# Side-chain swaps in a minibinder against an Armillaria Ndc10 domain-containing protein

The target was an Ndc10 domain-containing protein from Armillaria, possibly a single domain of it.

Target sequence: MLMTTEQFAWLLTVQGEYAAAKITNSVDDVFPRIVARWFARFPIEEEDNDDFFEGQPGLVDQMKRLMVEKIRGTLEAASRT

Starting binder sequence: SLKESLKELRALKKIGRKIIRDLSKALDKVLNDKSLSKKERKATLAKIDALFIAMMRYMDKIRAVKARIRRQIAAMGGGSPEEVEALLNA

Modelled complex:
């Protein structure tokens, strides 16, 4: 799943918050809040009338789990620079 | 024609269902298979990206054909909403 330019730009706006959390050892508290804000802005939702999800009920959760890994990796990479 | 549009819809749905099954399988592999090498993981992630793009493309195609079928049925004097949805979901 590729991130859009808008998605990357949004992650840059929270990168300072993430970096501060690493310094204060509060990533476990801060990162879930960043993730919640991400999905509020960039939702992954099932379509009620869309046949794509009929045979694969866990697909949205799988996509969300992978996106969380990509968000963490992006914020970690930005922290190393 | 309506007949041709329904045939197109069924064909698109067949392809879409295969894409969804393959995507779910690849996601399961990346998320749960602890035996993946670094190279295998990278290849599987690339496959997920391609399948996701294909999924979105076919979602759009199916929605467009469904919209066309709804217009065709309305132009013919319409069926009940229940009959139309049954036809689109067959």

All structures and effects on binding described here were predicted by computer, not measured.

## Alanine in place of Glu4, histidine in place of Gly16

Both swaps were in the binder's first helix, where Glu4 had no steady contact with the target and Gly16 only grazed the target's Phe52. Predicted binding was weaker than for the starting design, which remained the parent sequence. His16 lay against that phenylalanine, but the binder's Ile20 lost the target's Leu59, so the new contact may have come at a neighbor's expense.

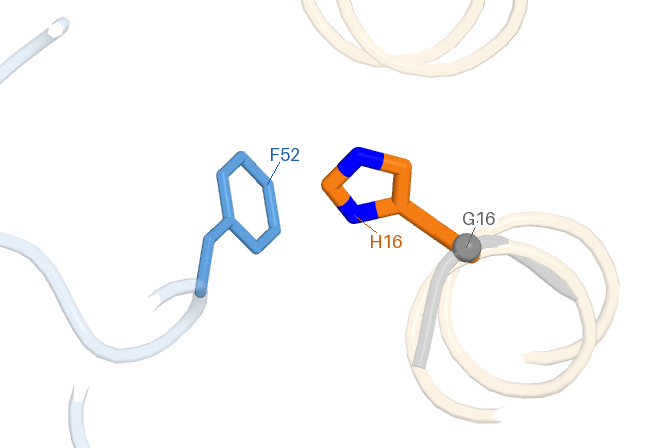
Histidine in place of Gly16 near the target's Phe52, with the old side chain gray, the new one orange and target residues blue. These views use one predicted model apiece and draw its polar contacts as dashes; the discussion ignores those that don't recur across predictions.

## Histidine in place of Met59, glutamine in place of Glu85

The binder's Met59, in the second helix, rested on the target's Glu47 and Phe52, while Glu85, in the third, made no lasting contact. The modelled interface improved, and this variant became the parent sequence. His59 hydrogen-bonded to the target's Asp50 and touched Phe52 and Phe53, and Gln85 brushed the target's Asn49. The binder's Ile20 lost its contact with the target's Leu59. Histidine may have suited this acidic, aromatic loop, though shedding a negative charge nearby could also have helped.

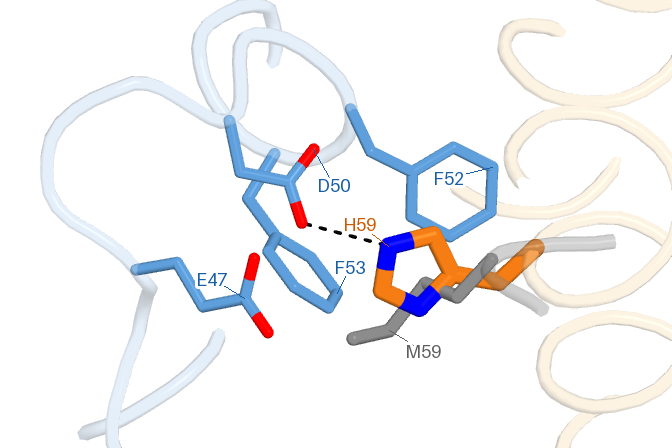
Histidine in place of Met59, with the target's Glu47, Asp50, Phe52 and Phe53.

## Leucine in place of Gly16, methionine in place of His59

The binder's Gly16 scarcely reached the target's Phe52, whereas His59 engaged the target's Asp50, Phe52 and Phe53. This variant was inferior by the score and was dropped. Leu16 met the target's Phe52, but Met59 kept only Phe53, and the binder's Lys13 and Lys66 lost their salt bridges to the target's Asp51. Those polar losses may have outweighed the added nonpolar contact.

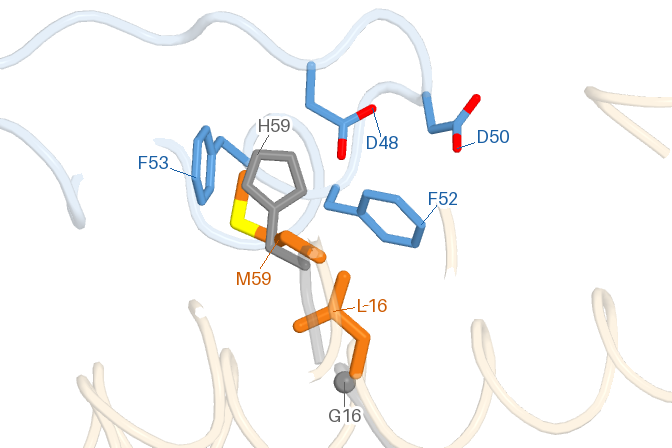
Leucine in place of Gly16 and methionine in place of His59, with the target's Asp48, Asp50, Phe52 and Phe53.

## Phenylalanine in place of Leu45, glutamine in place of Ile62

In the binder's second helix, Leu45 sat against the target's Leu66 and Ile62 against its Phe52. Predicted affinity was lower, so the parent sequence stood. Both new side chains kept the same partners, leaving the decline unexplained by the contacts. Glutamine may have been too polar a cover for an aromatic ring, or phenylalanine too bulky.

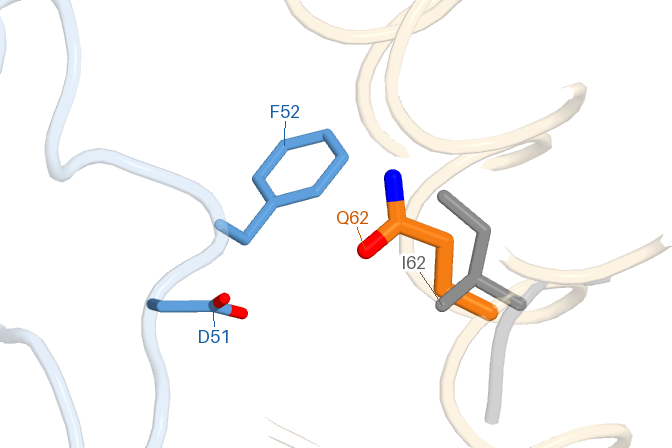
Glutamine in place of Ile62, with the target's Asp51 and Phe52.

## Glutamate in place of Leu27, alanine in place of Leu45

These binder leucines converged on the target's Leu66 from different helices, and Leu27 also touched the target's Gln62. Predicted binding was far weaker, and the variant was discarded. It could not be placed reliably on the target. Putting a charge into a hydrophobic cluster while shortening another of its members probably undid the packing.

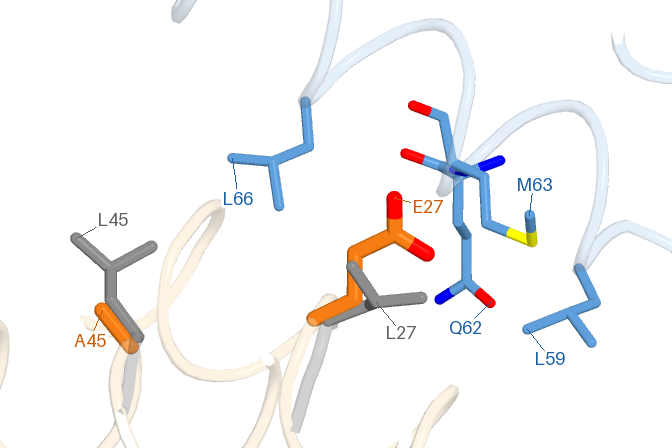
Glutamate in place of Leu27 and alanine in place of Leu45, overlaid on the earlier pose with the target's Leu59, Gln62, Met63 and Leu66.

## Proline in place of Asn32, histidine in place of Lys66

The binder's Asn32 hydrogen-bonded to the target's Arg65, and its Lys66 formed a salt bridge with the target's Asp51. The modelled interface deteriorated sharply, and neither swap was kept. No dependable binding position emerged. Proline lacks the backbone hydrogen a helix needs, and histidine is shorter than lysine and mostly uncharged, so either could have been responsible.

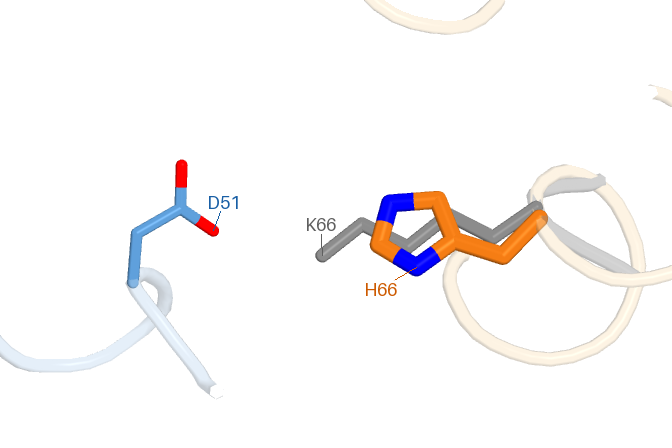
Histidine in place of Lys66, overlaid on the earlier pose with the target's Asp51.

## Histidine in place of Phe52, methionine in place of His59

The binder's own Phe52, in the second helix, contacted the target's Met1 and Met63, and His59 still held the target's Asp50, Phe52 and Phe53. The variant was superior by the score and became the parent sequence. His52 kept both methionine contacts, while Met59 touched both target phenylalanines without the hydrogen bond. The binder's Ile20 regained the target's Leu59, and Leu27 reached the target's Met63. A smaller ring at position 52 may have let the first helix settle closer.

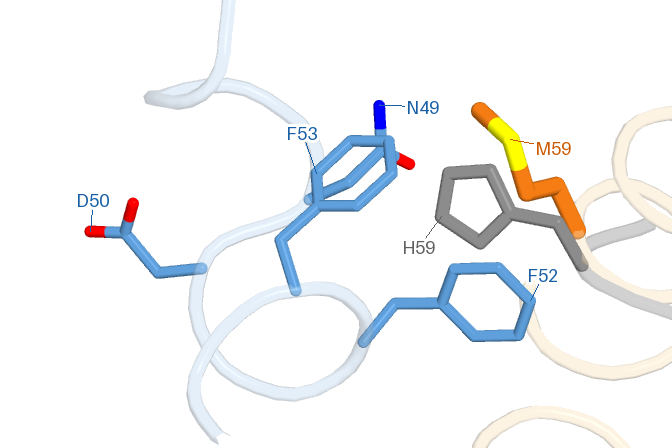
Methionine in place of His59, with the target's Asn49, Asp50, Phe52 and Phe53.

## Threonine in place of Arg57, arginine in place of Lys66

The binder's Arg57 had no regular partner on the target, and Lys66 paired with the target's Asp51. Predicted affinity was essentially unchanged, and the parent sequence was retained. Thr57 was likewise unengaged, and Arg66 only skimmed the aspartate. That particular salt bridge therefore seemed dispensable, at least with a positive charge still present.

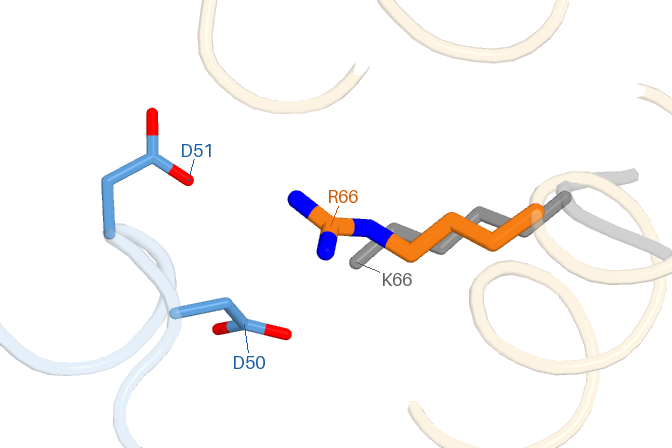
Arginine in place of Lys66, with the target's Asp50 and Asp51.

## Phenylalanine in place of Leu45, asparagine in place of Tyr58

The binder's Leu45 leaned on the target's Leu66, while Tyr58 had no stable contact in this parent sequence. Predicted binding was weaker, and the swaps were set aside. Phe45 still reached the leucine, but the binder's Leu27 lost the target's Met63 and Met55 lost the target's Phe52. Crowding by the ring would fit both Phe45 variants, although asparagine is also a poor helix former.

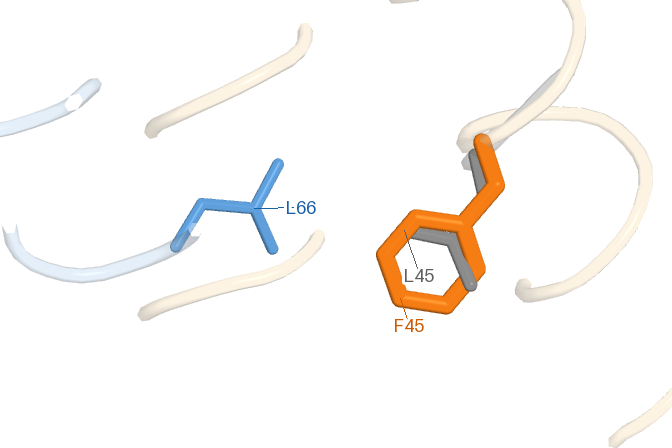
Phenylalanine in place of Leu45, beside the target's Leu66.

## Glutamate in place of Leu31, tryptophan in place of Met55

The binder's Leu31 spanned the target's Gln62, Arg65 and Leu66, and Met55 touched the target's Phe52 and Phe53. The modelled interface deteriorated, leaving the parent sequence in place. Glu31 gained a hydrogen bond to the target's Gln62 and a salt bridge to Arg65 but gave up Leu66, while Trp55 kept both phenylalanines. The binder's Leu23 also lost the target's Leu59. Exposed polar bonds, which compete with water, may have been a poor trade for hydrophobic packing.

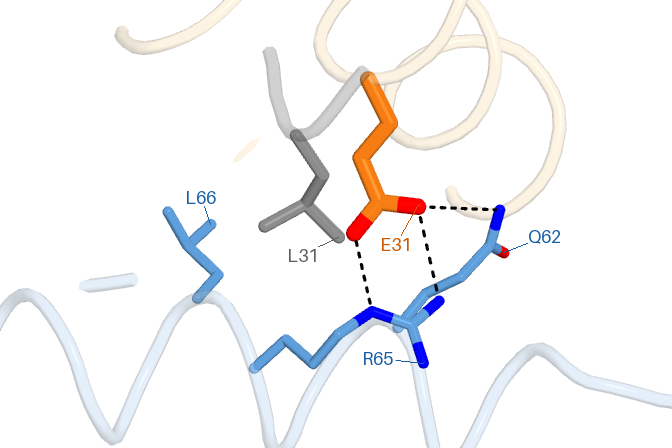
Glutamate in place of Leu31, with the target's Gln62, Arg65 and Leu66.

## Leucine in place of Gly16, leucine in place of Ile20

The binder's Gly16 lay just within reach of the target's Phe52, and Ile20, a helical turn away, touched the target's Phe52, Phe53, Gln56 and Leu59. Predicted affinity was higher, making this variant the parent sequence. Leu16 took over the target's Phe52, and Leu20 kept the rest. The binder's Arg63 also met that ring, and Lys66 paired with the target's Asp50, although Lys13 lost its salt bridge. Leu16 had earlier appeared in an inferior variant, so any benefit probably depended on its neighbors, perhaps on Leu20 making room.

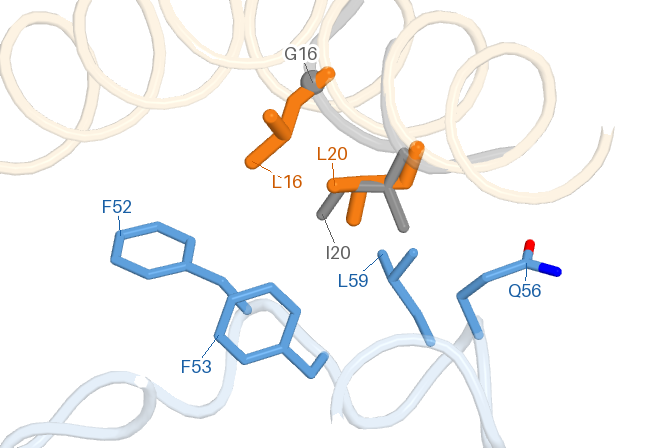
Leucine in place of both Gly16 and Ile20, with the target's Phe52, Phe53, Gln56 and Leu59.

## Asparagine in place of Leu23, asparagine in place of Asp28

The binder's Leu23 lay against the target's Leu59, while Asp28 hardly touched the target's Gln62. The variant was far inferior by the score and was not kept. Its position on the target was uncertain. A short polar side chain facing a leucine seemed the likelier cause, since Asp28 had little contact to lose.

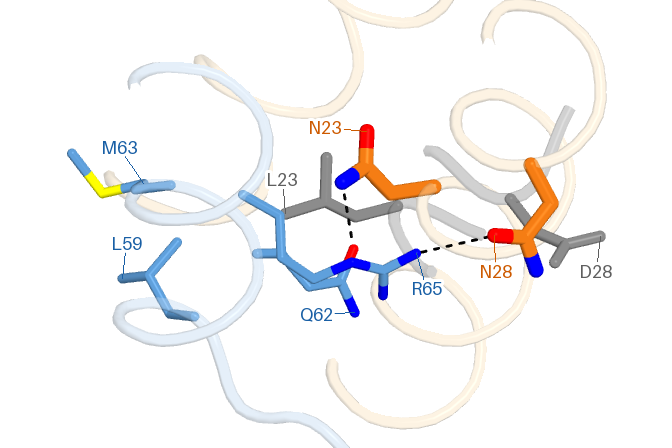
Asparagine in place of both Leu23 and Asp28, with the target's Leu59, Gln62, Met63 and Arg65.

## Serine in place of Leu27, glutamine in place of Leu31

Both binder leucines touched the target's Gln62 and Leu66, with Leu27 also reaching Met63 and Leu31 reaching Arg65. Predicted affinity was much lower, and the parent sequence stayed. No trustworthy complex was obtained, probably because the swaps stripped much of the nonpolar cover from the target's helix.

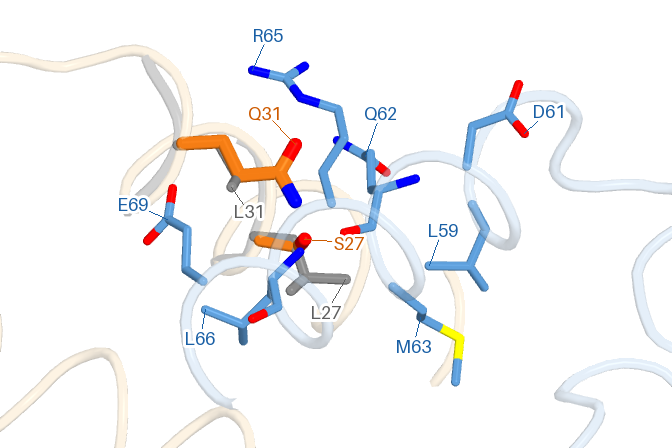
Serine in place of Leu27 and glutamine in place of Leu31, overlaid on the earlier pose with target residues including Gln62, Met63, Arg65 and Leu66.

## Asparagine in place of Leu31, alanine in place of Asp49

The binder's Leu31 covered the target's Gln62, Arg65 and Leu66. Its Asp49 rested against the target's Met1 and Leu2 and hydrogen-bonded to the Met1 backbone. The modelled interface deteriorated badly, and the variant was dropped. Both replacements made only glancing contacts, and the binder's Ser24 lost its hydrogen bonds to the target's Gln62. Loosening separate anchors together likely explained the size of the loss.

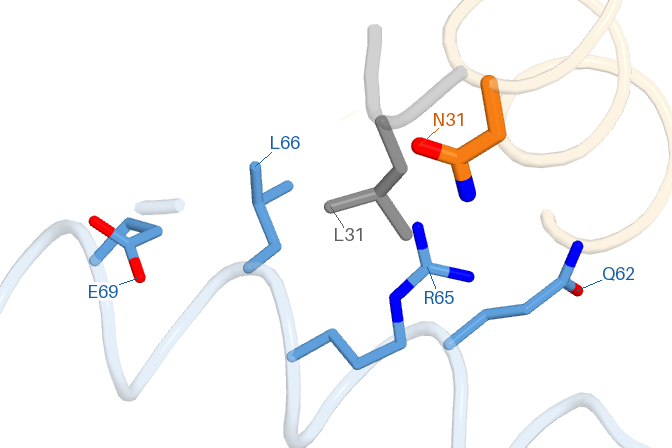
Asparagine in place of Leu31, with the target's Gln62, Arg65, Leu66 and Glu69.

## Isoleucine in place of Met59, glutamate in place of Arg63

These binder residues both touched the target's Phe52, and Arg63 also formed a salt bridge with the target's Asp48. Predicted binding was much weaker, so neither swap was carried forward. The binder had no well-defined placement. The acidic loop probably repelled the glutamate, and branched isoleucine may also have lacked methionine's reach.

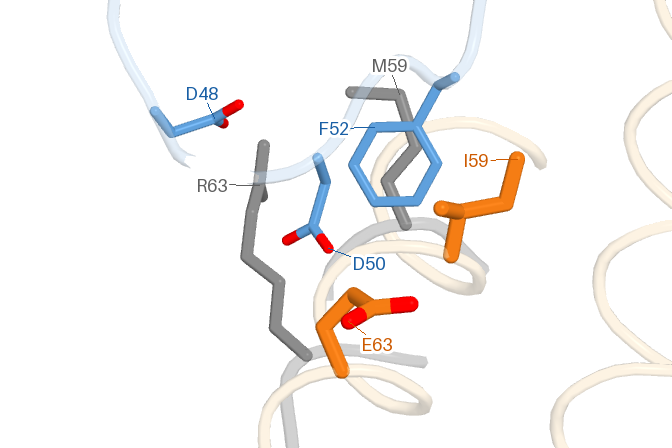
Isoleucine in place of Met59 and glutamate in place of Arg63, overlaid on the earlier pose with the target's Asp48, Asp50 and Phe52.

## Glutamine in place of Leu23, phenylalanine in place of Leu31

The binder's Leu23 met the target's Leu59, and Leu31 met the target's Gln62, Arg65 and Leu66. By the score this variant was inferior, and the parent sequence was kept. Both positions retained their partners, but the binder's Ser24 lost its backbone hydrogen bond with the target's Gln62, and Asn32 lost its bond to the target's Arg65. The larger ring may have nudged the helices apart.

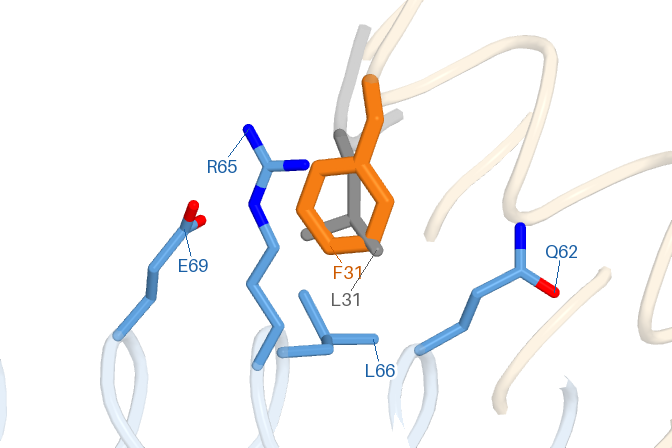
Phenylalanine in place of Leu31, with the target's Gln62, Arg65, Leu66 and Glu69.

## Aspartate in place of Leu20, valine in place of Met59

The binder's Leu20 nestled against the target's Phe53, Gln56 and Leu59, and Met59 against the target's Phe52. Predicted affinity was far lower, and the variant was abandoned. No reliable arrangement was found for the complex. Burying aspartate among nonpolar groups was probably costly, and the shorter valine may have left a gap.

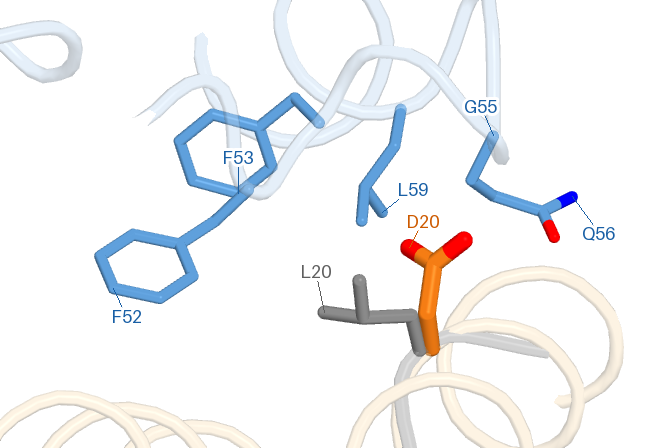
Aspartate in place of Leu20, overlaid on the earlier pose with the target's Phe52, Phe53, Gly55, Gln56 and Leu59.

## Isoleucine in place of Leu20, lysine in place of Arg63

The binder's Leu20 contacted the target's Phe53, Gln56 and Leu59, while Arg63 engaged the target's Asp48 and Phe52. Predicted binding was weaker, and the parent sequence held. Ile20 kept those partners and added the target's Phe52, but Lys63 made no steady contact. Charge alone apparently did not replace arginine's longer, flat-ended side chain, though the isoleucine may have shared the blame.

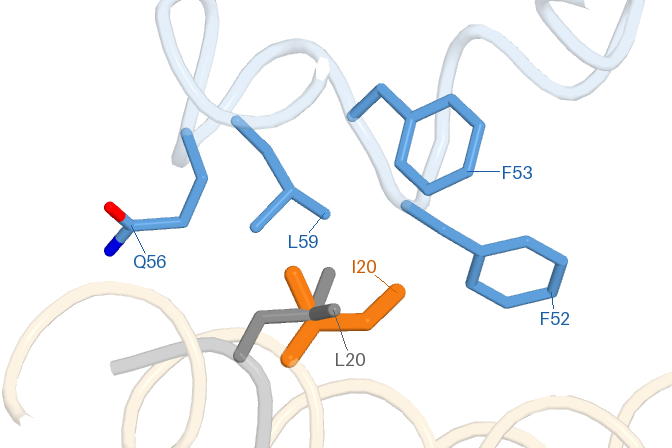
Isoleucine in place of Leu20, with the target's Phe52, Phe53, Gln56 and Leu59.

## Valine in place of Leu23, phenylalanine in place of Leu31

The binder's Leu23 again faced the target's Leu59, and Leu31 the target's Gln62, Arg65 and Leu66. The modelled interface deteriorated, and the swaps were not adopted. Their own contacts survived, but the binder's Leu20 and Ser24 both lost the target's Gln56. As in the other Phe31 variant, the backbone hydrogen bond between Ser24 and the target's Gln62 vanished, suggesting that the ring displaced the first helix.

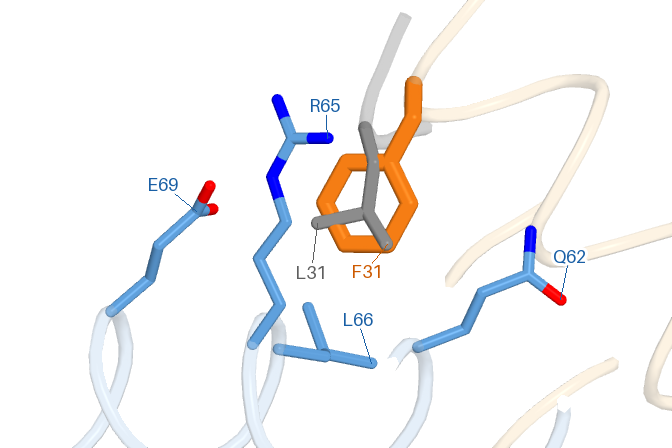
Phenylalanine in place of Leu31, with the target's Gln62, Arg65, Leu66 and Glu69.

## The final design and what the target favors

The best design had leucine in place of Gly16 and Ile20, histidine in place of Phe52 and glutamine in place of Glu85. It was far superior to the start by the score, and its interface was predicted with confidence.

Final binder sequence: SLKESLKELRALKKILRKILRDLSKALDKVLNDKSLSKKERKATLAKIDALHIAMMRYMDKIRAVKARIRRQIAAMGGGSPEEVQALLNA

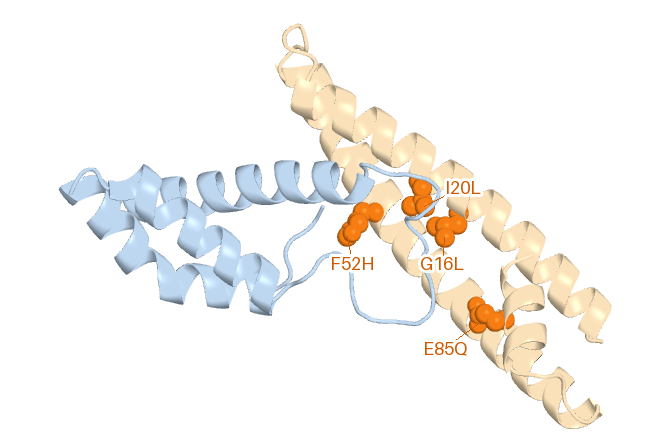
The final complex, with the target pale blue, the binder pale orange and the side chains that differ from the start as orange spheres.

Because swaps came in pairs, preferences at single positions remain inferences. Along the target's helix from Leu59 to Leu66, the predictions favored leucines at binder positions 20, 23, 27, 31 and 45, supported by Ile48. Around them, the binder's Ser24, Asn32 and Arg41 made polar bonds to the target's Gln62, Arg65 and Glu69, respectively. The binder's Asp49 and compact His52 held the target's N-terminus.

At the target's Phe52 and Phe53, the predictions favored nonpolar cover from the binder's Leu16, Leu20, Met55, Met59 and Ile62, with histidine also workable at position 59. The adjoining aspartates called for positive charge, particularly arginine at binder position 63, with lysine or arginine at 66.

The predictions disfavored variants with polar or charged residues at binder positions 20, 23, 27 and 31, phenylalanine at 31 or 45, isoleucine or valine at 59, proline at 32, or glutamate facing the acidic loop.